The binder covered a surface of helices and loops on a bacterial SMI1/KNR4 family protein, where hydrophobic patches lay among charged side chains.

Target sequence: MAPNDIATIESALGFFLPKSYVDVVTNYPAELANTEAPDFGLFDDPTLIIDANRTVRTDGYCGEPWPDQYVIIGENGCGDYYVVTKNATQFSVGFADHEAMECNPFASNLDEFVAKLIVEQNGG

Starting antibody Fv: VH: EVQLVESGGGVVQPGRSLRLSCAASEFIFSYYNMHWVRQAPGKGLEWVALIYYDGSKKYYADSVKGRFTISRDNSKNTLYLQMNSLRAEDTAVYYCAREADGGFETDDPREVWGQGTTVTVSS VL: EIVMTQSPAFMSATPGDKVNISCKASQDVIRYVNWYQQKPGEAAIFIIQEAANLQPGISPRFSGSGYGTDFTLTINNIESEDAAYYFCLQDFSNAKTFGGGTKVEIK

Structure prediction before any mutation:
């Protein structure tokens, strides 16, 4: 994802993305680029990022208002989202489960998140 | 009051080694990424190295890569800079700095610098 | 490494002036430029984060702007206490880089 794509996303959403997330997507992991992960893991398309984040903020998620602090960074293809916290001092990755209506810890940081996705793409 | 206190500076000959320490107090050290920054006499600021809050990632300026090693001991609230193969151009005041906006929940977003420790490399 | 070019290297200002300091990056750094003030014999003070975010306790006479490669620190209604060196820092790449600095003197 190019630096100008970040400007497009932030302008469309009306808030700044966390720097650690920007660092990852502007240097998108090569191990994920040739997999399904850009669509079903870690988004690498500004349109997917914008649409997902706007949809939950407009329509809610599972009948509940979307917590403003959560930024969607990817999905699993089953309606569940991977999230980071907008302005937090903690950059852990959460998992918003569409059936449980809860946000649960998934990874302690974005590097661990990427490592987990790489394992999943390799048949783990 | 957040405090960072550097120590271990001194006068050394070229080719020798020196280890700097930075003692942190009055904040949760393990929440913050830490930096070393240096300033040669009469010159501008030069970033030297960065270490992540958990020690998982380390980055260096090209001028010191391969010679300097940043490390931390979160149980002792201490940041370190191991400086090997010292050169005259490494002569500077060395500052440790706490990165703004730590890696965990904190209300203190400020970047904080120590007072510095002087390293002089001369024959 | 990303090169940060500051201009001017030196300026003299009169109290009440509006002062602009330029910082240009050798490549796109998004908004990730910080600004620092350093008075003689002192450690640097962090004044602007991410191009435009004024730090707590810093006078609102200071402001920052820019995106991509061109960044500006502005000091409105400059005062004698603002005499200092000013540095930009790019915080986009893993290896951070400072600009060469701008010395501001007040007449």
């Amino acid at each position: 994802m190019a630096p100008n794509d970040i400007a497009t996303i932030e302008s469309a959403l009306g808030f700044f993305l966390p720097k650690s997330y920007v660092d990852v997507v502007t240097n998108y992991p090569a191990e994920l680029a040739n997999t399904e992960a850009p669509d079903f893991g870690l988004f690498d398309d500004p349109t997917l990022i914008i649409d997902a984040n706007r949809t939950v903020r407009t329509d809610g998620y599972c009948g509940e208002p979307w917590p403003d602090q959560y930024v969607i960074i990817g999905e699993n293809g089953c309606g569940d989202y991977y999230v980071v916290t907008k302005n937090a001092t903690q950059f852990s990755v959460g998992f918003a489960d569409h059936e449980a209506m809860e946000c649960n810890p998934f990874a302690s940081n974005l590097d661990e998140f990427v490592a987990k996705l790489i394992v999943e793409q390799n048949g783990g | 009051e957040v405090q960072l206190v550097e120590s271990g500076g001194g006068v050394v000959q070229p080719g020798r080694s020196l280890r700097l320490s930075c003692a942190a107090s009055e904040f949760i050290f393990s929440y913050y990424n830490m930096h070393w920054v240096r300033q040669a006499p009469g010159k501008g600021l030069e970033w030297v190295a960065l270490i992540y809050y958990d020690g998982s990632k380390k980055y260096y300026a090209d001028s010191v890569k391969g010679r300097f090693t940043i490390s931390r001991d979160n149980s002792k609230n201490t940041l370190y800079l191991q400086m090997n193969s010292l050169r005259a151009e490494d002569t500077a005041v060395y500052y440790c700095a706490r990165e703004a906006d730590g890696g965990f929940e904190t209300d203190d977003p400020r970047e904080v610098w120590g007072q510095g420790t002087t390293v002089t490399v001369s024959s | 490494e990303i090169v940060m070019t500051q201009s001017p290297a030196f300026m003299s200002a009169t109290p009440g002036d509006k002062v602009n300091i330029s910082c240009k990056a050798s490549q796109d750094v998004i908004r990730y430029v910080n600004w620092y003030q350093q008075k003689p014999g002192e450690a640097a003070i962090f004044i602007i984060q991410e191009a435009a975010n004024l730090q707590p306790g810093i006078s609102p006479r200071f402001s920052g702007s820019g995106y991509g490669t061109d960044f500006t620190l502005t000091i409105n209604n400059i005062e004698s206490e603002d005499a200092a060196y000013y540095f930009c820092l790019q915080d986009f790449s893993n290896a951070k880089t400072f600009g060469g600095g701008t010395k501001v003197e007040i007449k």

All structures and binding effects were computed, and none was tested experimentally. Residues were numbered sequentially along each chain, without an antibody numbering scheme.

Light-chain CDR-L1 lay across the target's helical P3, I6, K19 and V22, while its R31 formed a salt bridge with target E10, packed against F16 and hydrogen-bonded to the L17 backbone. Heavy-chain CDR-H3 met the target loop at T89 and Q90, and heavy-chain K57 paired with target D111. Each mutant was built from, and compared with, the best design so far, called the reference.

## Mutant 1

With heavy-chain D to E at position 101 and light-chain D to F at position 28, predicted engagement of the target intensified. In CDR-L1, D28 had packed only against target P3, whereas F28 also reached N4 and A7. An aromatic ring plausibly suited this uncharged helix surface better than a carboxylate. In CDR-H3, E101 merely grazed target T89 and Q90. Heavy-chain K57 lost its salt bridge, while heavy-chain Y53 and the G103 backbone gained hydrogen bonds to target D111 and N109, respectively. Both replacements entered the reference.

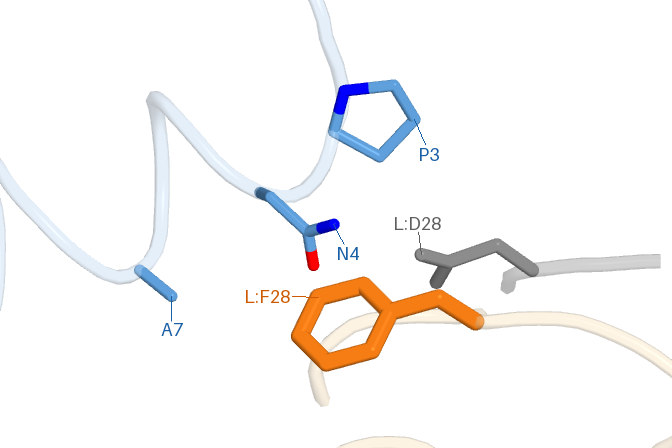
Light-chain D to F at position 28 beside target P3, N4 and A7, with the old side chain gray, the new one orange and target residues blue. Throughout, dashed lines are the polar contacts of just the one model drawn; the text follows the consensus of the predictions, so the two can differ.

## Mutant 2

Heavy-chain G to R at position 103 and light-chain I to H at position 30 placed the mutant below the reference in predicted binding. R103 kept the backbone hydrogen bond to target N109 and added a salt bridge with D111. H30 left target P3, kept I6, reached F16 and hydrogen-bonded to E10. However, light-chain R31 lost its bonds to target E10 and L17, and light-chain F28 slipped off target N4. Histidine may have competed with its arginine neighbor, costing more than the new contacts returned.

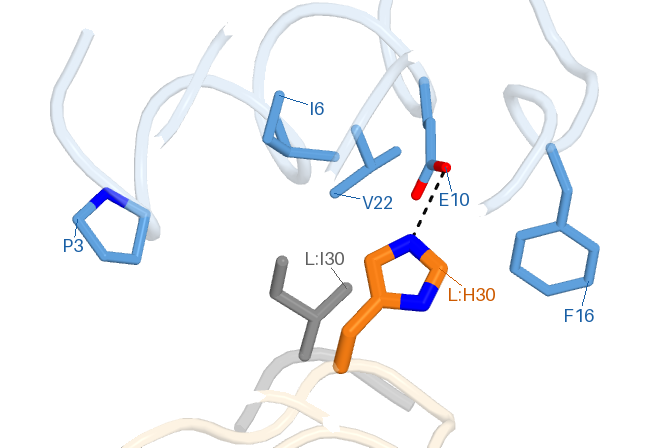
Light-chain I to H at position 30, with target P3, I6, E10 and F16.

## Mutant 3

For light-chain F to D at position 28 with I to L at position 30, the modeled interface bound worse. L30 packed against target P3 and I6 just as isoleucine had, but D28 made no lasting contact. Heavy-chain E105 gained a hydrogen bond to target S92. Losing the ring's cover of the helix seemed the likelier cause, although leucine was not tested alone.

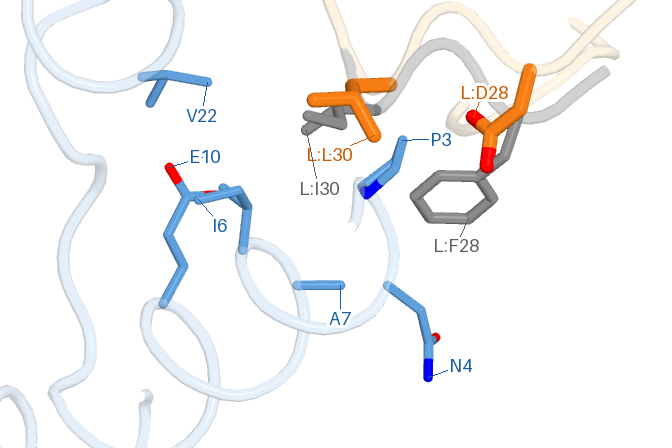
Light-chain I to L at position 30 and F to D at position 28, near target P3, N4, I6 and A7.

## Mutant 4

After heavy-chain G to N at position 102 and light-chain Y to D at position 32, the binder showed a large loss in predicted affinity. G102 had only brushed target Q90, while Y32 had packed against target K19 and V22. The mutant could not be placed reliably, so its contacts were unknown. Aspartate might seem a natural partner for lysine, but it probably could not replace a ring lying against valine and the lysine's hydrocarbon stem.

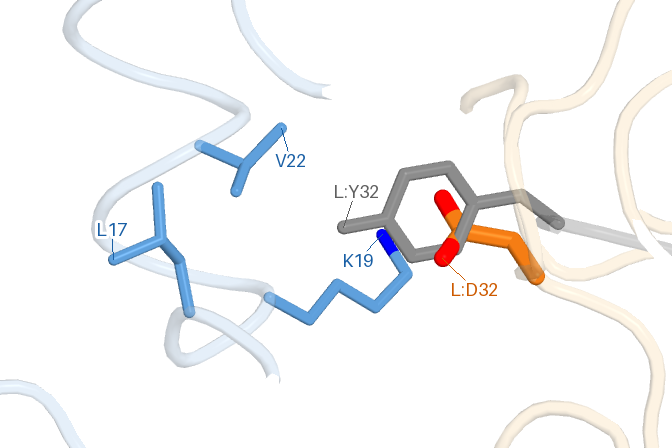
Light-chain Y to D at position 32, with target L17, K19 and V22.

## Mutant 5

Heavy-chain P to W at position 109 and light-chain F to W at position 28 made the predicted grip looser. In CDR-H3, W109 packed against target T89, which proline had hardly reached. W28 kept target P3 and N4 but lost A7. The larger ring may have fitted the helix less well, or removing proline may have unsettled the heavy-chain loop.

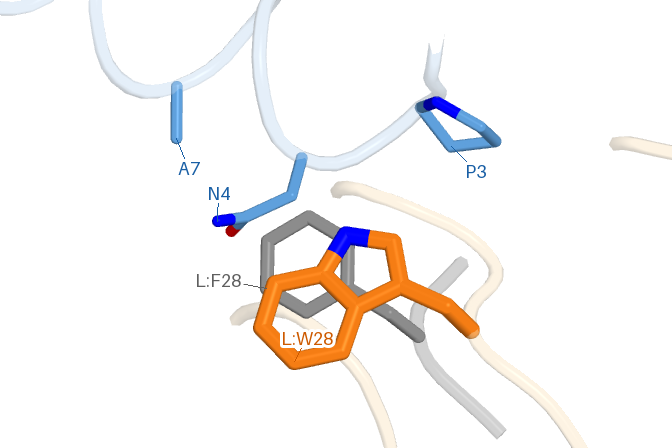
Light-chain F to W at position 28, beside target P3, N4 and A7.

## Mutant 6

With heavy-chain Y to F at position 52 and light-chain E to I at position 50, predicted engagement waned sharply. Y52 in CDR-H2 had just grazed target D111, and E50 in CDR-L2 had just grazed target K19. Neither new residue held a contact. Such faint contacts did not explain so large a loss, although each replacement removed a polar group near a target charge, including an acid that may have offset the lysine.

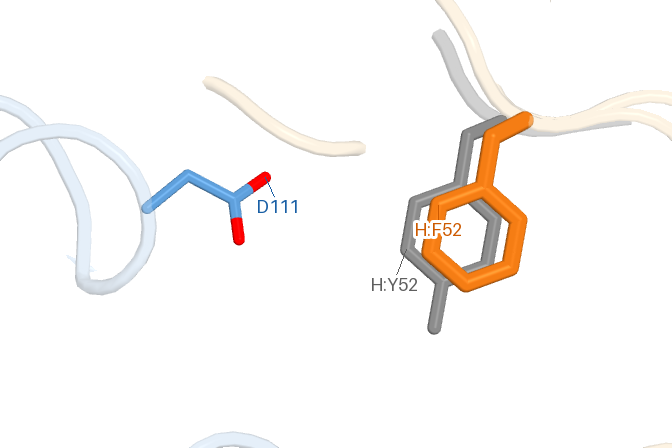
Heavy-chain Y to F at position 52, near target D111.

## Mutant 7

Heavy-chain E to G at position 105 and light-chain F to D at position 28 put predicted binding below the reference. Glycine gave up the packing of E105 against target Q90, and D28 reached only target P3. The binder shifted: heavy-chain K57 regained target D111, and heavy-chain Y53 packed against target Q90, but the hydrogen bonds gained in mutant 1 disappeared. Reduced packing by both chains probably contributed.

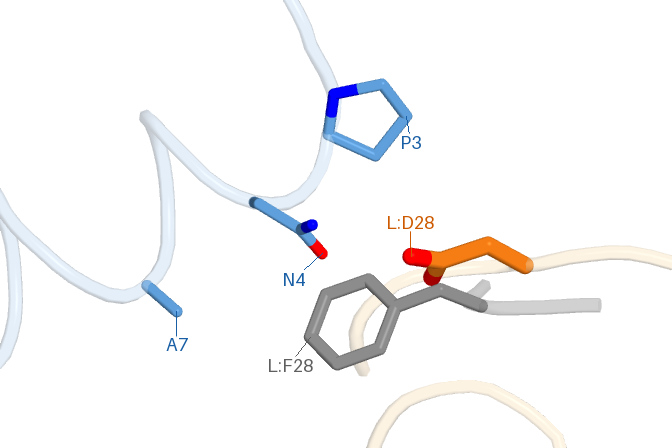
Light-chain F to D at position 28, with target P3, N4 and A7.

## Mutant 8

For heavy-chain G to S at position 102 with light-chain F to S at position 28, the interface was predicted to bind worse. S102 brushed target T89 and F91 instead of Q90, and heavy-chain Y53 lost a hydrogen bond to target N109. S28 packed against target P3 alone. Since serine was uncharged, this suggested that position 28 needed reach as well as neutrality.

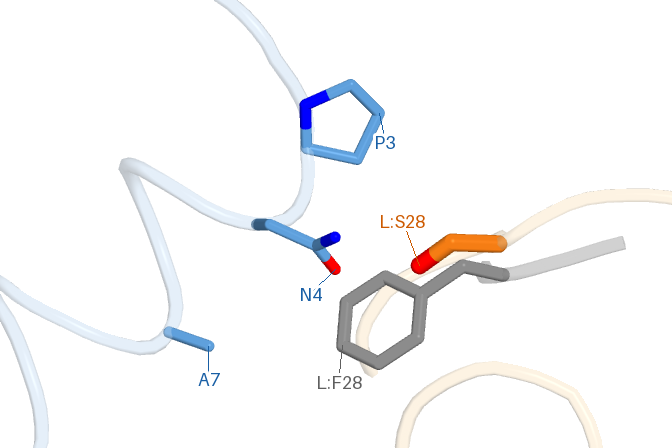
Light-chain F to S at position 28, beside target P3, N4 and A7.

## Mutant 9

After light-chain R to Y at position 31 and F to Y at position 92, predicted affinity fell far below the reference. R31 had tied together target E10, F16 and L17, while F92 in CDR-L3 had rested on target P3. No dependable placement emerged. Tyrosine could not reproduce arginine's salt bridge, a plausible cause, though the added hydroxyl at position 92 could also have interfered.

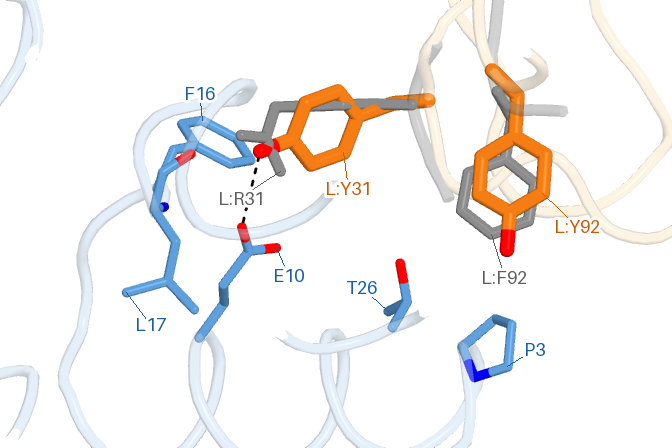
Light-chain R to Y at position 31 and F to Y at position 92, with target P3, E10, F16 and L17.

## Mutant 10

Light-chain Y to F at position 32 and N to T at position 53 made the predicted grip tighter. F32 packed against target K19 and V22 as tyrosine had, and position 53 in CDR-L2 held no lasting contact with either residue in place. The contacts therefore left the gain unexplained, though a ring without a hydroxyl may have been easier to bury. Both replacements were carried into the new reference.

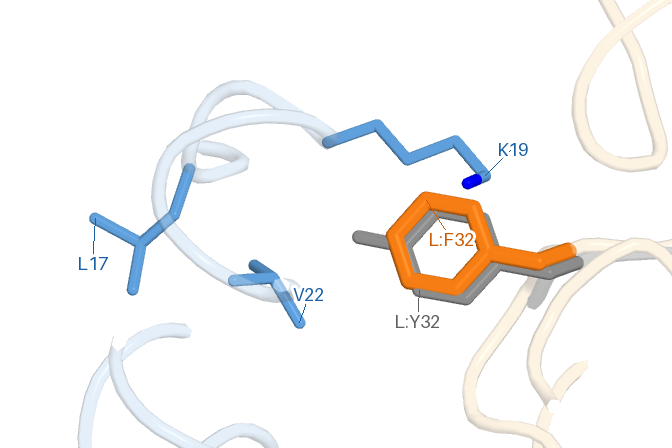
Light-chain Y to F at position 32, beside target L17, K19 and V22.

## Mutant 11

With light-chain F to Y at position 32 and D to E at position 91, predicted engagement waned. Y32 still lay against target K19 and V22. In CDR-L3, E91 kept the hydrogen bond from its backbone to target K19 but lost the packing that aspartate had provided. The longer acid may have fitted less closely, or the restored hydroxyl may have carried a cost.

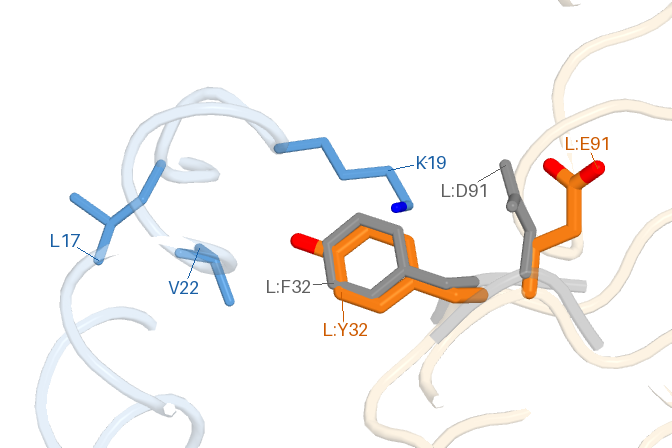
Light-chain F to Y at position 32 and D to E at position 91, around target K19 and V22.

## Mutant 12

Light-chain F to S at position 28 and N to I at position 94 left the mutant far below the reference in predicted binding. S28 scarcely reached target P3 and left N4 and A7 behind, and heavy-chain Y53 lost its hydrogen bond to target D111. Neither N94 nor I94 held a target contact. The drop exceeded that of mutant 8, so isoleucine may have disturbed CDR-L3 indirectly, although the references differed.

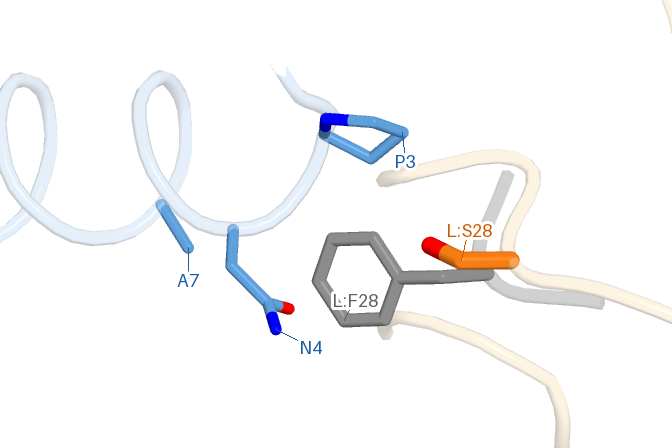
Light-chain F to S at position 28, with target P3, N4 and A7.

## Mutant 13

For light-chain I to R at position 30 with D to Y at position 91, the modeled interface bound far worse. I30 had covered target P3 and I6, and D91 had sat against target K19. The mutant's position on the target was too uncertain to assign contacts. A charge on the hydrophobic patch, or a bulky ring replacing the acid beside lysine, could each have been responsible.

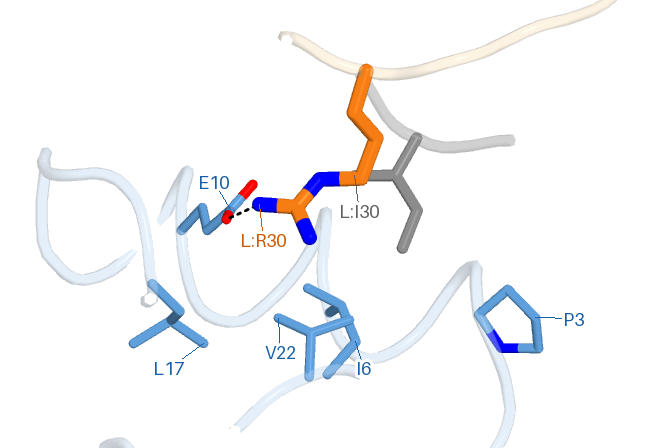
Light-chain I to R at position 30, near target P3, I6 and E10.

## Mutant 14

After heavy-chain E to D at position 101 and light-chain F to Y at position 32, the binder showed a loss in predicted affinity. E101 had packed against target F91 in this reference, whereas the shorter D101 met T89. Y32 retained target K19 and V22. The result agreed with mutants 10 and 11 in suggesting a preference for phenylalanine, but position 32 never changed alone.

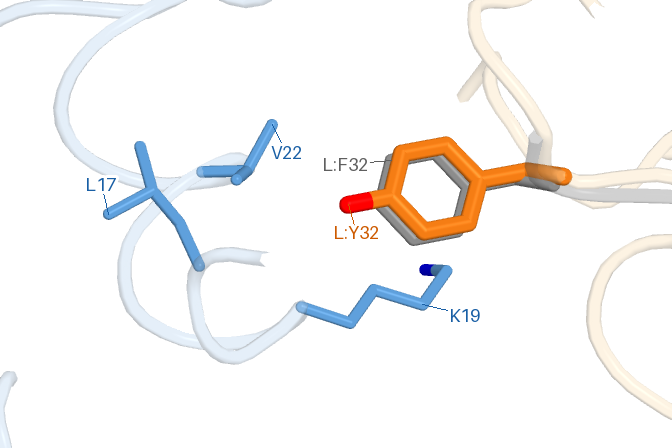
Light-chain F to Y at position 32, with target L17, K19 and V22.

## Mutant 15

Heavy-chain E to P at position 105 and light-chain A to P at position 95 made the predicted grip tighter. E105 had packed against and hydrogen-bonded to target Q90, whereas P105 rested on target F91 and S92. Position 95 held no lasting contact before or after. Heavy-chain F104 gained packing against target N109, and light-chain F92 against target T26. The prolines may have stiffened CDR-H3 and CDR-L3 in shapes that suited the target. Both were kept.

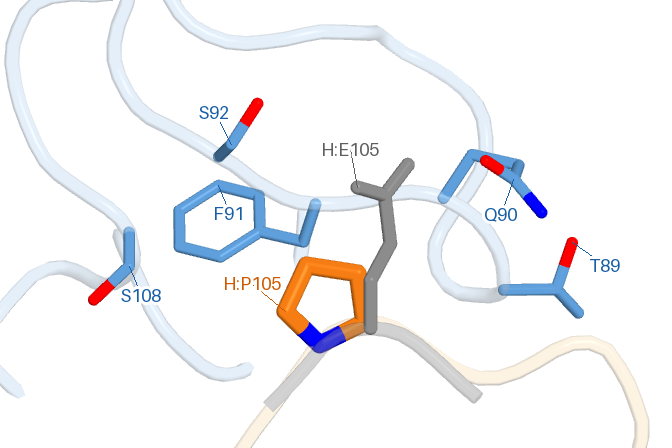
Heavy-chain E to P at position 105, beside target Q90, F91 and S92.

## The design and its target

Mutant 15 was the best design overall, with a confidently modeled interface and far better predicted binding than the start. It carried heavy-chain E101 and P105 and light-chain F28, F32, T53 and P95.

Final sequence: VH: EVQLVESGGGVVQPGRSLRLSCAASEFIFSYYNMHWVRQAPGKGLEWVALIYYDGSKKYYADSVKGRFTISRDNSKNTLYLQMNSLRAEDTAVYYCAREAEGGFPTDDPREVWGQGTTVTVSS VL: EIVMTQSPAFMSATPGDKVNISCKASQFVIRFVNWYQQKPGEAAIFIIQEAATLQPGISPRFSGSGYGTDFTLTINNIESEDAAYYFCLQDFSNPKTFGGGTKVEIK

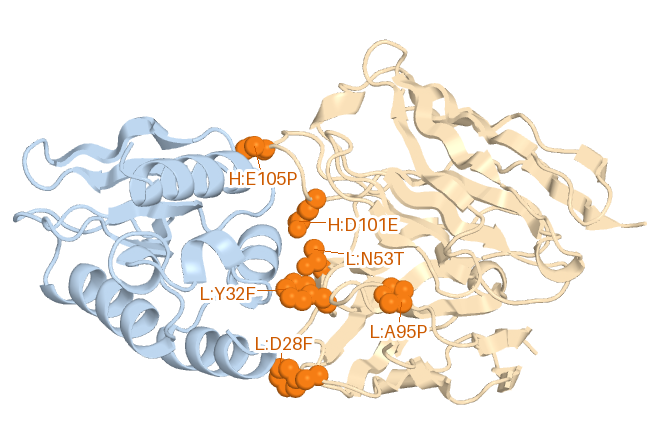
The whole final complex, with the target pale blue, the binder pale orange and side chains that differ from the start as orange spheres.

Because replacements came in pairs, individual preferences remained inferences. On the light chain, the predictions favored phenylalanine at 28 over target P3, N4 and A7, isoleucine at 30 against P3 and I6, and arginine at 31 for E10 and the L17 backbone. They also favored phenylalanine at 32 against target K19 and V22, a short acid at 91 beside K19, and phenylalanine at 92 against P3 and T26.

On the heavy chain, they favored glutamate at 101, proline at 105 against target F91 and S92, and hydrogen bonds from Y53 and the G103 backbone in the target's N109 and D111 region.

They argued against small polar residues or tryptophan at light-chain 28, against displacing light-chain R31, and against trading the hydrophobic side chains of CDR-L1 for charges. They also cautioned against stripping polar groups from heavy-chain 52 and light-chain 50 together, however peripheral those residues appeared.